User: The target is a DUF7691 domain-containing protein from Parenemella sanctibonifatiensis: MAQVKLYAVPLGEVQGLFGARPDVAERVRAMTADLIAAKPKRRVFFAGDQTRTPVPPQEFEPSQHDVEAILAGRYPAPDRIVPAWLLLEQVLAGISRARHVTPLPDTADPVGSLDFALAAAGVGAEHGLRHLLDASAELPTHAPRRVRVGCVPADHARAMATSWASASLAEGPIRQAVTALAGWLTAVFGPDGRDSSDVDLLAILHP

The starting binder is a nanobody: QVQLVESGGGLVQPGRSLRLSCAASGYTISNSSMAWYRQAPGKQRELVASIMSLGKLYYADSVKGRFTISRDNGKNTVYLQMNSLKPEDTAVYYCNVGLSDYWGQGTQVTVSS

A model of the two together, with the target as the first chain:
Amino acid sequence: MAQVKLYAVPLGEVQGLFGARPDVAERVRAMTADLIAAKPKRRVFFAGDQTRTPVPPQEFEPSQHDVEAILAGRYPAPDRIVPAWLLLEQVLAGISRARHVTPLPDTADPVGSLDFALAAAGVGAEHGLRHLLDASAELPTHAPRRVRVGCVPADHARAMATSWASASLAEGPIRQAVTALAGWLTAVFGPDGRDSSDVDLLAILHP
Amino acid sequence: QVQLVESGGGLVQPGRSLRLSCAASGYTISNSSMAWYRQAPGKQRELVASIMSLGKLYYADSVKGRFTISRDNGKNTVYLQMNSLKPEDTAVYYCNVGLSDYWGQGTQVTVSS
């Protein structure tokens, strides 16, 4: 089931992770240390019952090498894209001013289904979820296959919040997703939101 | 516009305590990543402590167990409680928001007998 993650974060801070200043690099190393230290437990059996199978080193787990590659501004090799991405999302969770995750409707095209309902309720296409996901964040890295990343400035996010808040939708999973997203967008970027002019809306679609 | 004002530094004897404050304006710190750094003369600036957006805490090994970072959302202020101060803690202390290039002017801490 697809889900969308939303972050309120200055895009420049996210872009600055890649080729980071020394002070930023020190923070990133601190933020990622626990994730790197985590290891799967190995199964140990009596002799002759099962073979001890070591966890393959570093192919699927984030490592300090992956952190240092990000900080140096180096693109990951194909087999390091997923571990590097996990580290990036860890850092996003640590620096964003607000975060939200919601599942999307269980359809063949969840983004399209949501946007169709919004359009039928009068929301312009520029304020739809696909527009957000298509607005490149210009991150100097590779996202995993089928992961989509988009970013819009705060004033665009505020317009989305206003438009979605007035949309009248039929009861069901689409309305539940829109209600959750609109509620969060309003709380972060709406008129009563604290000064949001220094953050952007960053979205990550996980298929 | 984000502004950061540090205070609370001073001259103290070893073993004593100080509490540093960083008051923010133009920025809501309750959901923010905030950090304290320090720089001694002739040395590189180093991370001392941070509090991440979701509340996770970090301390440099040299200060673990002696320093505590905290925030007061009502005062929009982050603190660094520094106990059992040592001469090695002598430095200018800076606060920083997010991963930005916004810094306060710093506050001097001198630990000397």

Where does it sit?

Model: It covers a mostly helical surface around target Arg27, which CDR1, CDR3 and the framework all contact. CDR1 also reaches target Arg97, CDR2 lies over target Met31 and Gly94, and CDR3 meets target Glu13 and Arg21. Numbering is sequential along each chain, with no antibody scheme. All structures and binding changes here are computed predictions, not laboratory measurements.

User: Each round edits the best design so far, the template. What does Tyr27Thr+Ala35Val+Ser50Asp do to the starting binder?

Model: Binder Tyr27 rests against target Arg97, while binder Ala35 packs against target Arg27 and Ser50 grazes it. Predicted binding is greatly reduced, and the binder has no reliable placement. Losing the aromatic ring or crowding the arginine could be responsible, but the edits cannot be separated.

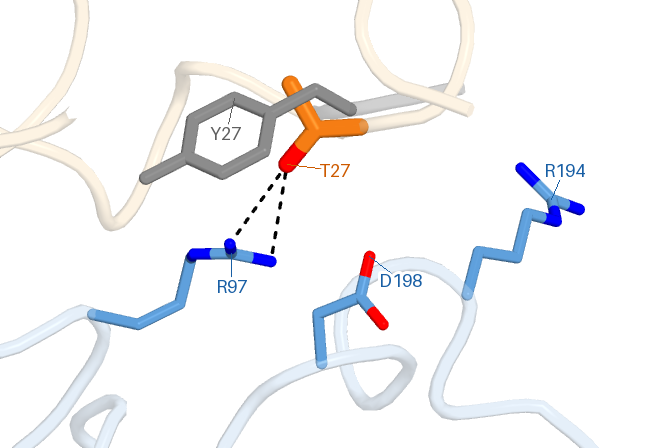
Tyr27Thr with target Arg97, Arg194 and Asp198, showing the old side chain in gray, the new one in orange and target residues in blue. Dashes in these pictures mark polar contacts in a single prediction; the text follows the consensus of the predictions, so the two can differ.

User: What about Ser100Ile?

Model: This CDR3 serine hydrogen-bonds through its backbone to target Glu13 and Arg21. The edit sharply reduces predicted binding and leaves the docking uncertain. Isoleucine has the same backbone groups, so its branched, nonpolar bulk may keep the loop from settling beside these charged residues.

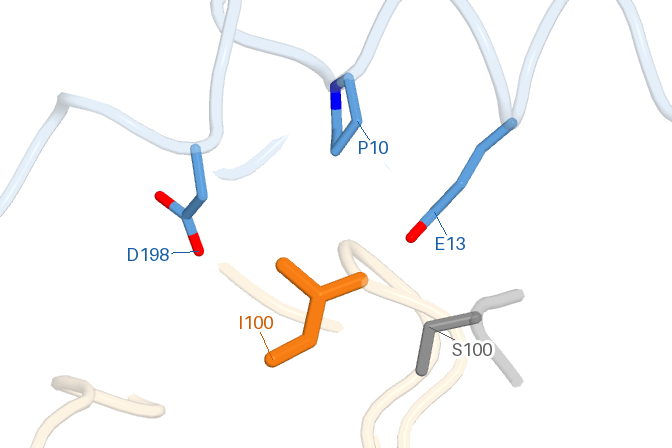
Ser100Ile laid onto the template's pose, with target Pro10, Glu13 and Asp198.

User: And Ser33Val?

Model: Ser33 in CDR1 hydrogen-bonds to target Arg27. Predicted binding is greatly reduced, with no dependable model of the complex. Valine adds bulk and lacks a hydroxyl, which probably makes it a poor neighbor for the arginine's charged tip.

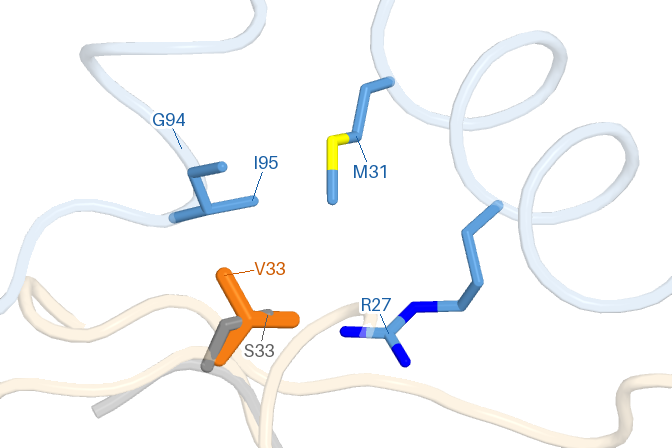
Ser33Val laid onto the template's pose, with target Arg27, Met31, Gly94 and Ile95.

User: How does Ser50Gly fare?

Model: Ser50 in CDR2 only brushes target Arg27. Predicted binding is improved, and this becomes the template. Glycine makes no lasting contact, but binder Ser33 gains a backbone hydrogen bond to target Arg27 and packing against target Ile95, and binder Thr28 bonds to target Asp195. Binder Tyr37 loses its packing on the arginine. The extra room may let neighboring residues settle differently.

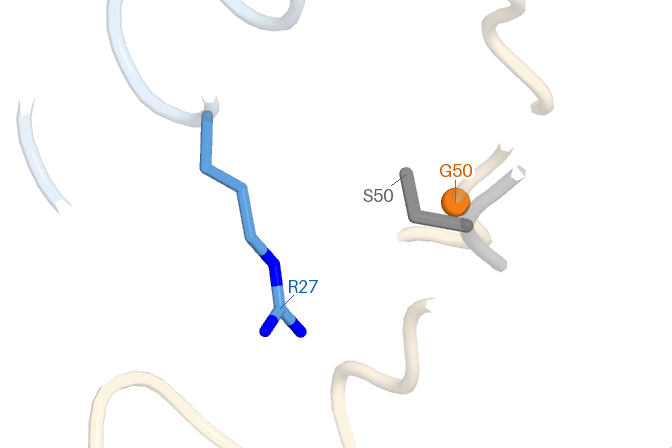
Ser50Gly beside target Arg27.

User: What happens with Gly26Arg+Thr28Gln+Ala35Ser?

Model: In CDR1, Gly26 has no regular partner, Thr28 bonds to target Asp195, and Ala35 lies against target Arg27. Together the edits reduce predicted binding. The new Ser35 adds a hydrogen bond to that arginine, but binder Gln28 loses contact and Arg26 only skims target Asp195. The lost threonine bond may outweigh the gain, though no edit is isolated.

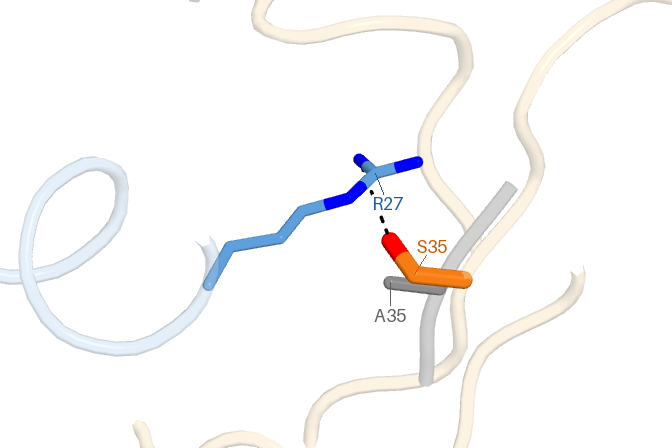
Ala35Ser beside target Arg27.

User: What does Tyr58Ile do?

Model: Tyr58 in CDR2 hydrogen-bonds to target Arg27 and packs against it, Ala30 and Met31. Predicted binding is essentially unchanged, so the template keeps tyrosine. Isoleucine retains only the contact with target Ala30, suggesting that the ring's other interactions contribute little here.

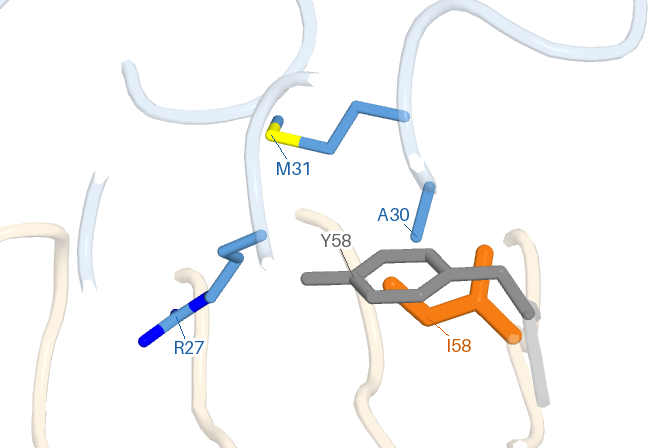
Tyr58Ile with target Arg27, Ala30 and Met31.

User: And Leu54Gly?

Model: Leu54 in CDR2 lightly touches target Ala93 and Arg99. Predicted binding is strongly reduced. Glycine holds no contact, the binder shifts, and its Ser33 loses the backbone bond to target Arg27. Leucine's faint contacts hardly explain so large an effect; glycine may make the loop too flexible.

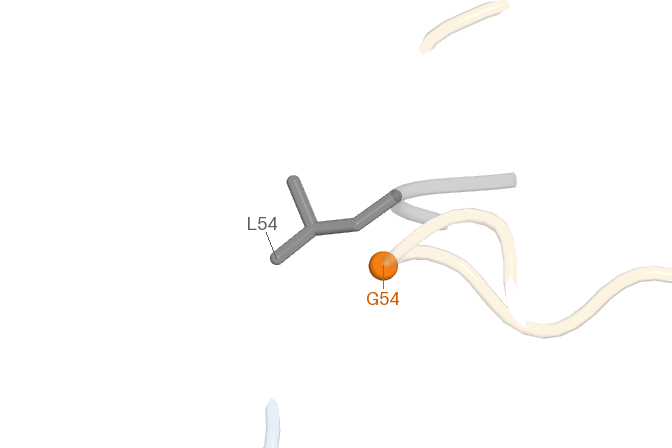
Leu54Gly, with the old binder laid onto the new pose and no target residue near enough to draw.

User: What comes of Met34Leu+Gly50Ser+Met52Phe?

Model: Binder Met34 grazes target Arg27, binder Gly50 has no stable contact, and binder Met52 lies on target Met31 and Gly94. Predicted binding is greatly improved, and all three edits enter the template.

Phe52 packs against target Ala30 and Met31, the restored Ser50 hydrogen-bonds to target Arg27, and Leu34 remains marginal. Binder Tyr37 regains its packing on that arginine, Ser53 packs against target Gly94, and the Leu99 backbone bonds to target Arg21, while binder Ser33 and Tyr58 give up some contacts. A broad ring on a nonpolar stretch of helix is a plausible reason, but the credit belongs to the combination.

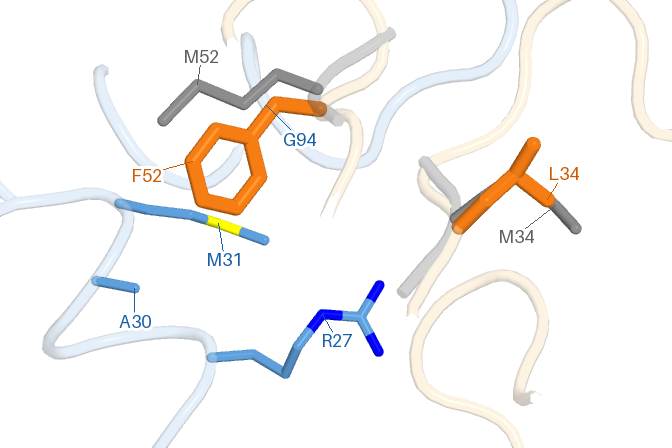
Met52Phe and Met34Leu with target Arg27, Ala30, Met31 and Gly94.

User: How about Tyr27Asn+Ser33Tyr+Tyr58Phe?

Model: Binder Tyr27 packs against and hydrogen-bonds to target Arg97, Ser33 bonds to target Arg27, and Tyr58 touches target Ala30. This round greatly reduces predicted binding, and no trustworthy arrangement emerges. Tyrosine may be too large for position 33, consistent with the valine result, although the other edits could contribute.

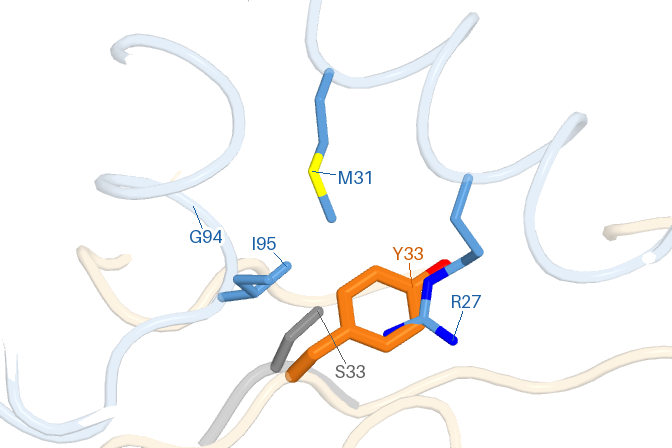
Ser33Tyr laid onto the template's pose, with target Arg27, Met31, Gly94 and Ile95.

User: What follows from Asp101Arg?

Model: Asp101 in CDR3 sits against target Arg21. Reversing its charge sharply reduces predicted binding. Arg101 forms a salt bridge with target Asp198, and binder Tyr37 bonds to target Arg27, but binder Leu99 and Ser100 lose their backbone bonds to target Arg21. The positive charge probably displaces that arginine from the loop, a cost the new bridge does not repay.

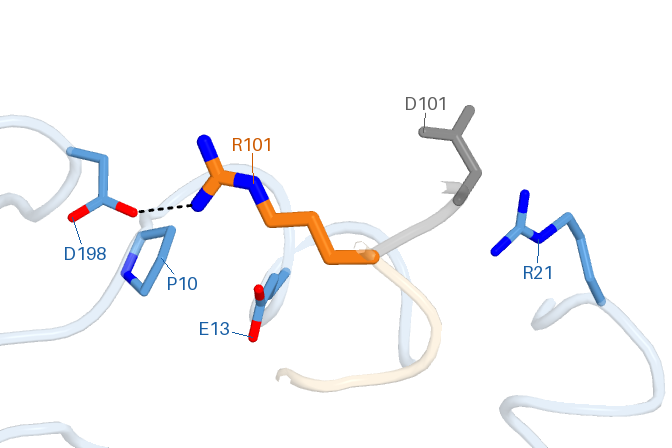
Asp101Arg with target Pro10, Glu13, Arg21 and Asp198.

User: And Ser50Arg?

Model: In this template, binder Ser50 hydrogen-bonds to target Arg27. Predicted binding is greatly reduced, and the binder cannot be placed with confidence. Glycine and serine both fit here, so a long, positive side chain likely crowds and repels the target's arginine.

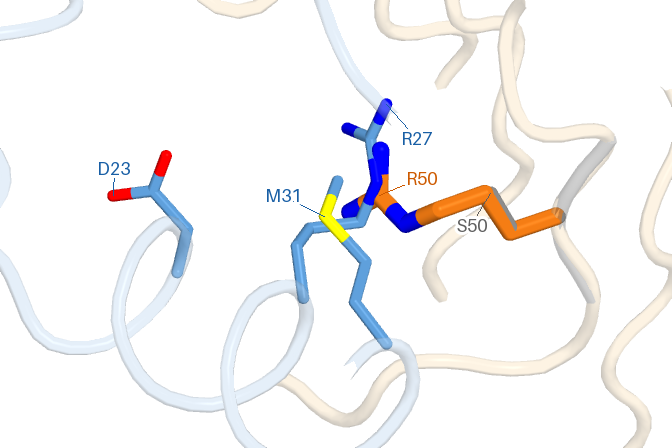
Ser50Arg laid onto the template's pose, with target Asp23, Arg27 and Met31.

User: What is the effect of Ser32Asp?

Model: Ser32 in CDR1 hydrogen-bonds to target Arg97. With aspartate, predicted binding is strongly reduced. Asp32 makes a salt bridge to that arginine but also approaches the negative target Asp195, and binder Tyr27 stops packing on target Arg97. Repulsion and disturbed packing may outweigh both the bridge and the hydrogen bonds gained at target Arg27.

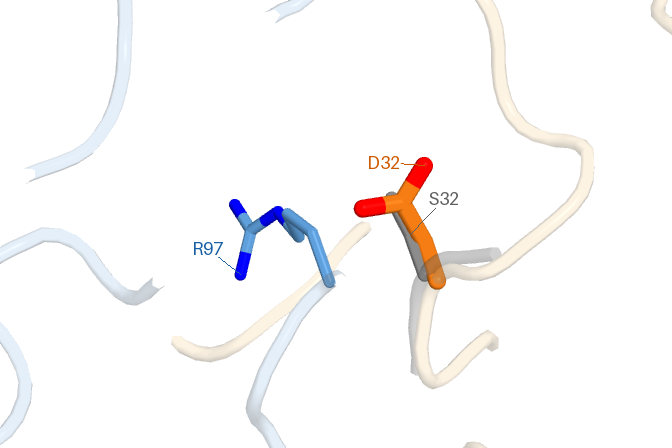
Ser32Asp beside target Arg97.

User: How does Leu54Asn turn out?

Model: Binder Leu54 now just brushes target Ala93. The edit improves predicted binding and joins the template. Asn54 packs against that alanine, and neighboring Ser53 gains hydrogen bonds to target Arg99 and the target Ile95 backbone. Binder Phe52 reaches target Gly94, though Ser50 loses its bond to target Arg27. Asparagine may let CDR2 sit closer without the looseness of glycine.

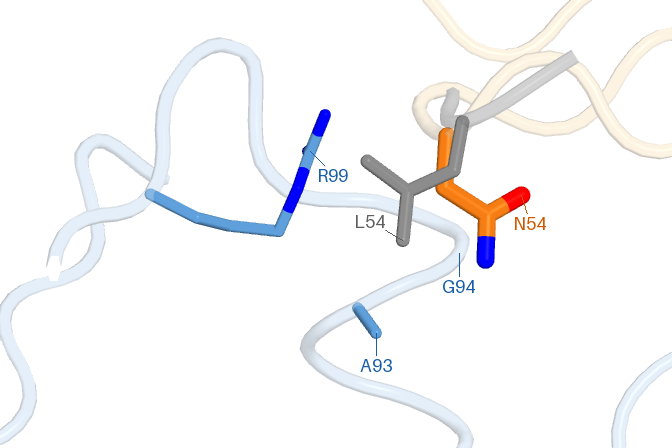
Leu54Asn with target Ala93, Gly94 and Arg99.

User: What about Ser32Pro?

Model: Binder Ser32 still bonds to target Arg97. Predicted binding is reduced. Proline touches the arginine without a hydrogen bond, and binder Asn31 loses its packing there. Binder Ser50 regains its bond, but Ser53 loses the one to target Ile95, and Asp101 its salt bridge to target Arg21. With the aspartate result, this suggests a preference for a small, neutral hydrogen-bonding residue.

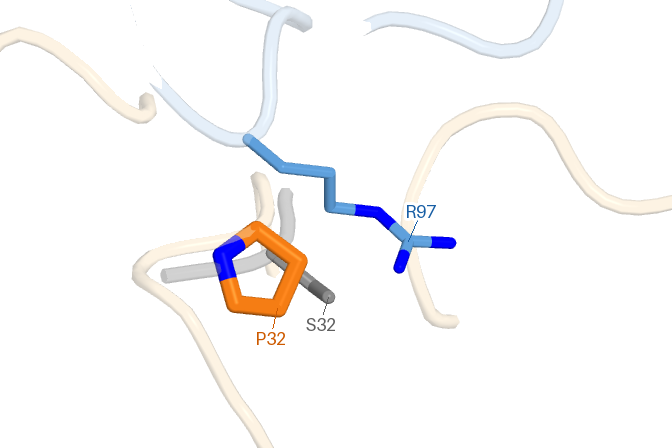
Ser32Pro beside target Arg97.

User: And Tyr27Phe?

Model: Binder Tyr27 hydrogen-bonds to target Arg97. Removing its hydroxyl reduces predicted binding. Phe27 only skims target Arg97 and Asp195. Binder Thr28 and Ser50 gain hydrogen bonds, while Ser53, Asn96 and Asp101 lose contacts. The hydroxyl seems to help position CDR1, with effects across the interface.

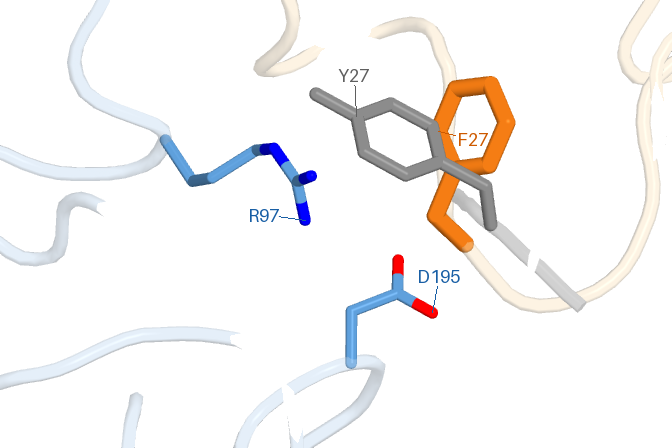
Tyr27Phe with target Arg97 and Asp195, the old binder laid onto the new pose.

User: What does Ser53Tyr do?

Model: Ser53 in CDR2 nestles against the target backbone, hydrogen-bonding to it at Gly94, Ile95 and Ser96, and its own backbone bonds to target Arg99. Predicted binding is greatly reduced. Tyrosine lies against target Ala93, Gly94 and Arg99 but makes none of those bonds. Its hydroxyl probably sits too far out to replace serine's.

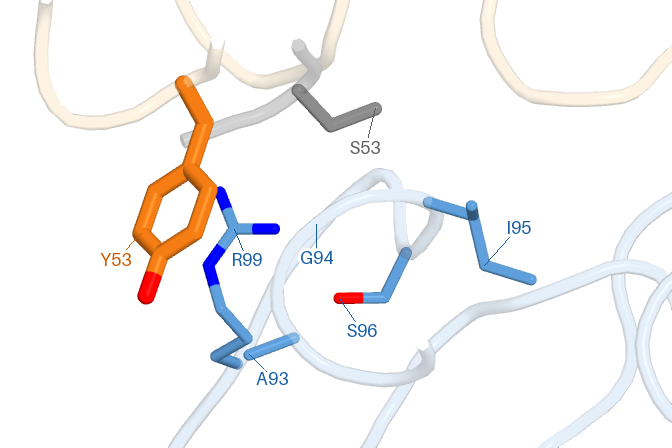
Ser53Tyr with target Ala93, Gly94, Ile95, Ser96 and Arg99.

User: How does Leu99Asn fare?

Model: Leu99 in CDR3 packs among target Glu13, Val24, Arg27 and Ile95, with backbone bonds to target Glu13 and Arg21. The edit sharply reduces predicted binding, leaving no convincing placement. A polar amide is likely a poor substitute for leucine against the nonpolar valine and isoleucine.

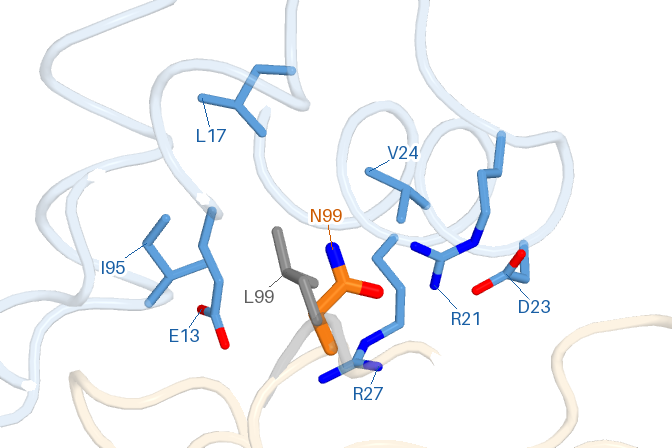
Leu99Asn laid onto the template's pose, with target Glu13, Leu17, Arg21, Asp23, Val24, Arg27 and Ile95.

User: Which design is best overall?

Model: The template carrying Met34Leu+Met52Phe+Leu54Asn, with position 50 back at its original serine. Its predicted binding is greatly improved over the start, and its interface is modelled with confidence.

Its sequence is: QVQLVESGGGLVQPGRSLRLSCAASGYTISNSSLAWYRQAPGKQRELVASIFSNGKLYYADSVKGRFTISRDNGKNTVYLQMNSLKPEDTAVYYCNVGLSDYWGQGTQVTVSS

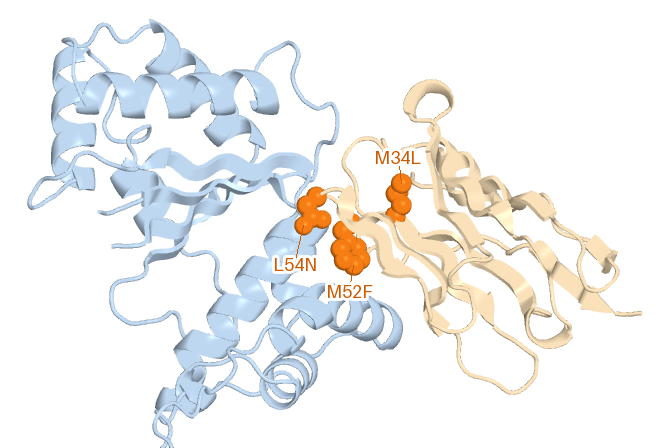
The final complex, with the target in pale blue, the binder in pale orange and side chains that differ from the start as orange spheres.

User: What does this target want from a binder?

Model: The predictions favor small residues around target Arg27: serine at binder position 33 and serine or glycine at 50, alongside contacts from binder Ala35, Tyr37, Leu47 and Asn96. They favor nonpolar packing from binder Leu99 on target Val24 and Ile95 and, as part of a combined change, from Phe52 on target Ala30 and Met31.

Along the target backbone from Gly94 to Ser96, they favor a compact serine at binder 53 with asparagine next to it. Target Arg97 is best matched by the neutral hydroxyls of binder Tyr27 and Ser32, and target Arg21 by binder Ser100 and Asp101. Binder position 58 tolerates isoleucine.

The predictions argue against bulk at binder 33, 50, 53 or 100, arginine at 50 or 101, glycine at 54 and a polar residue at 99. They also disfavor a new salt bridge that comes with a nearby like charge or costs existing backbone bonds.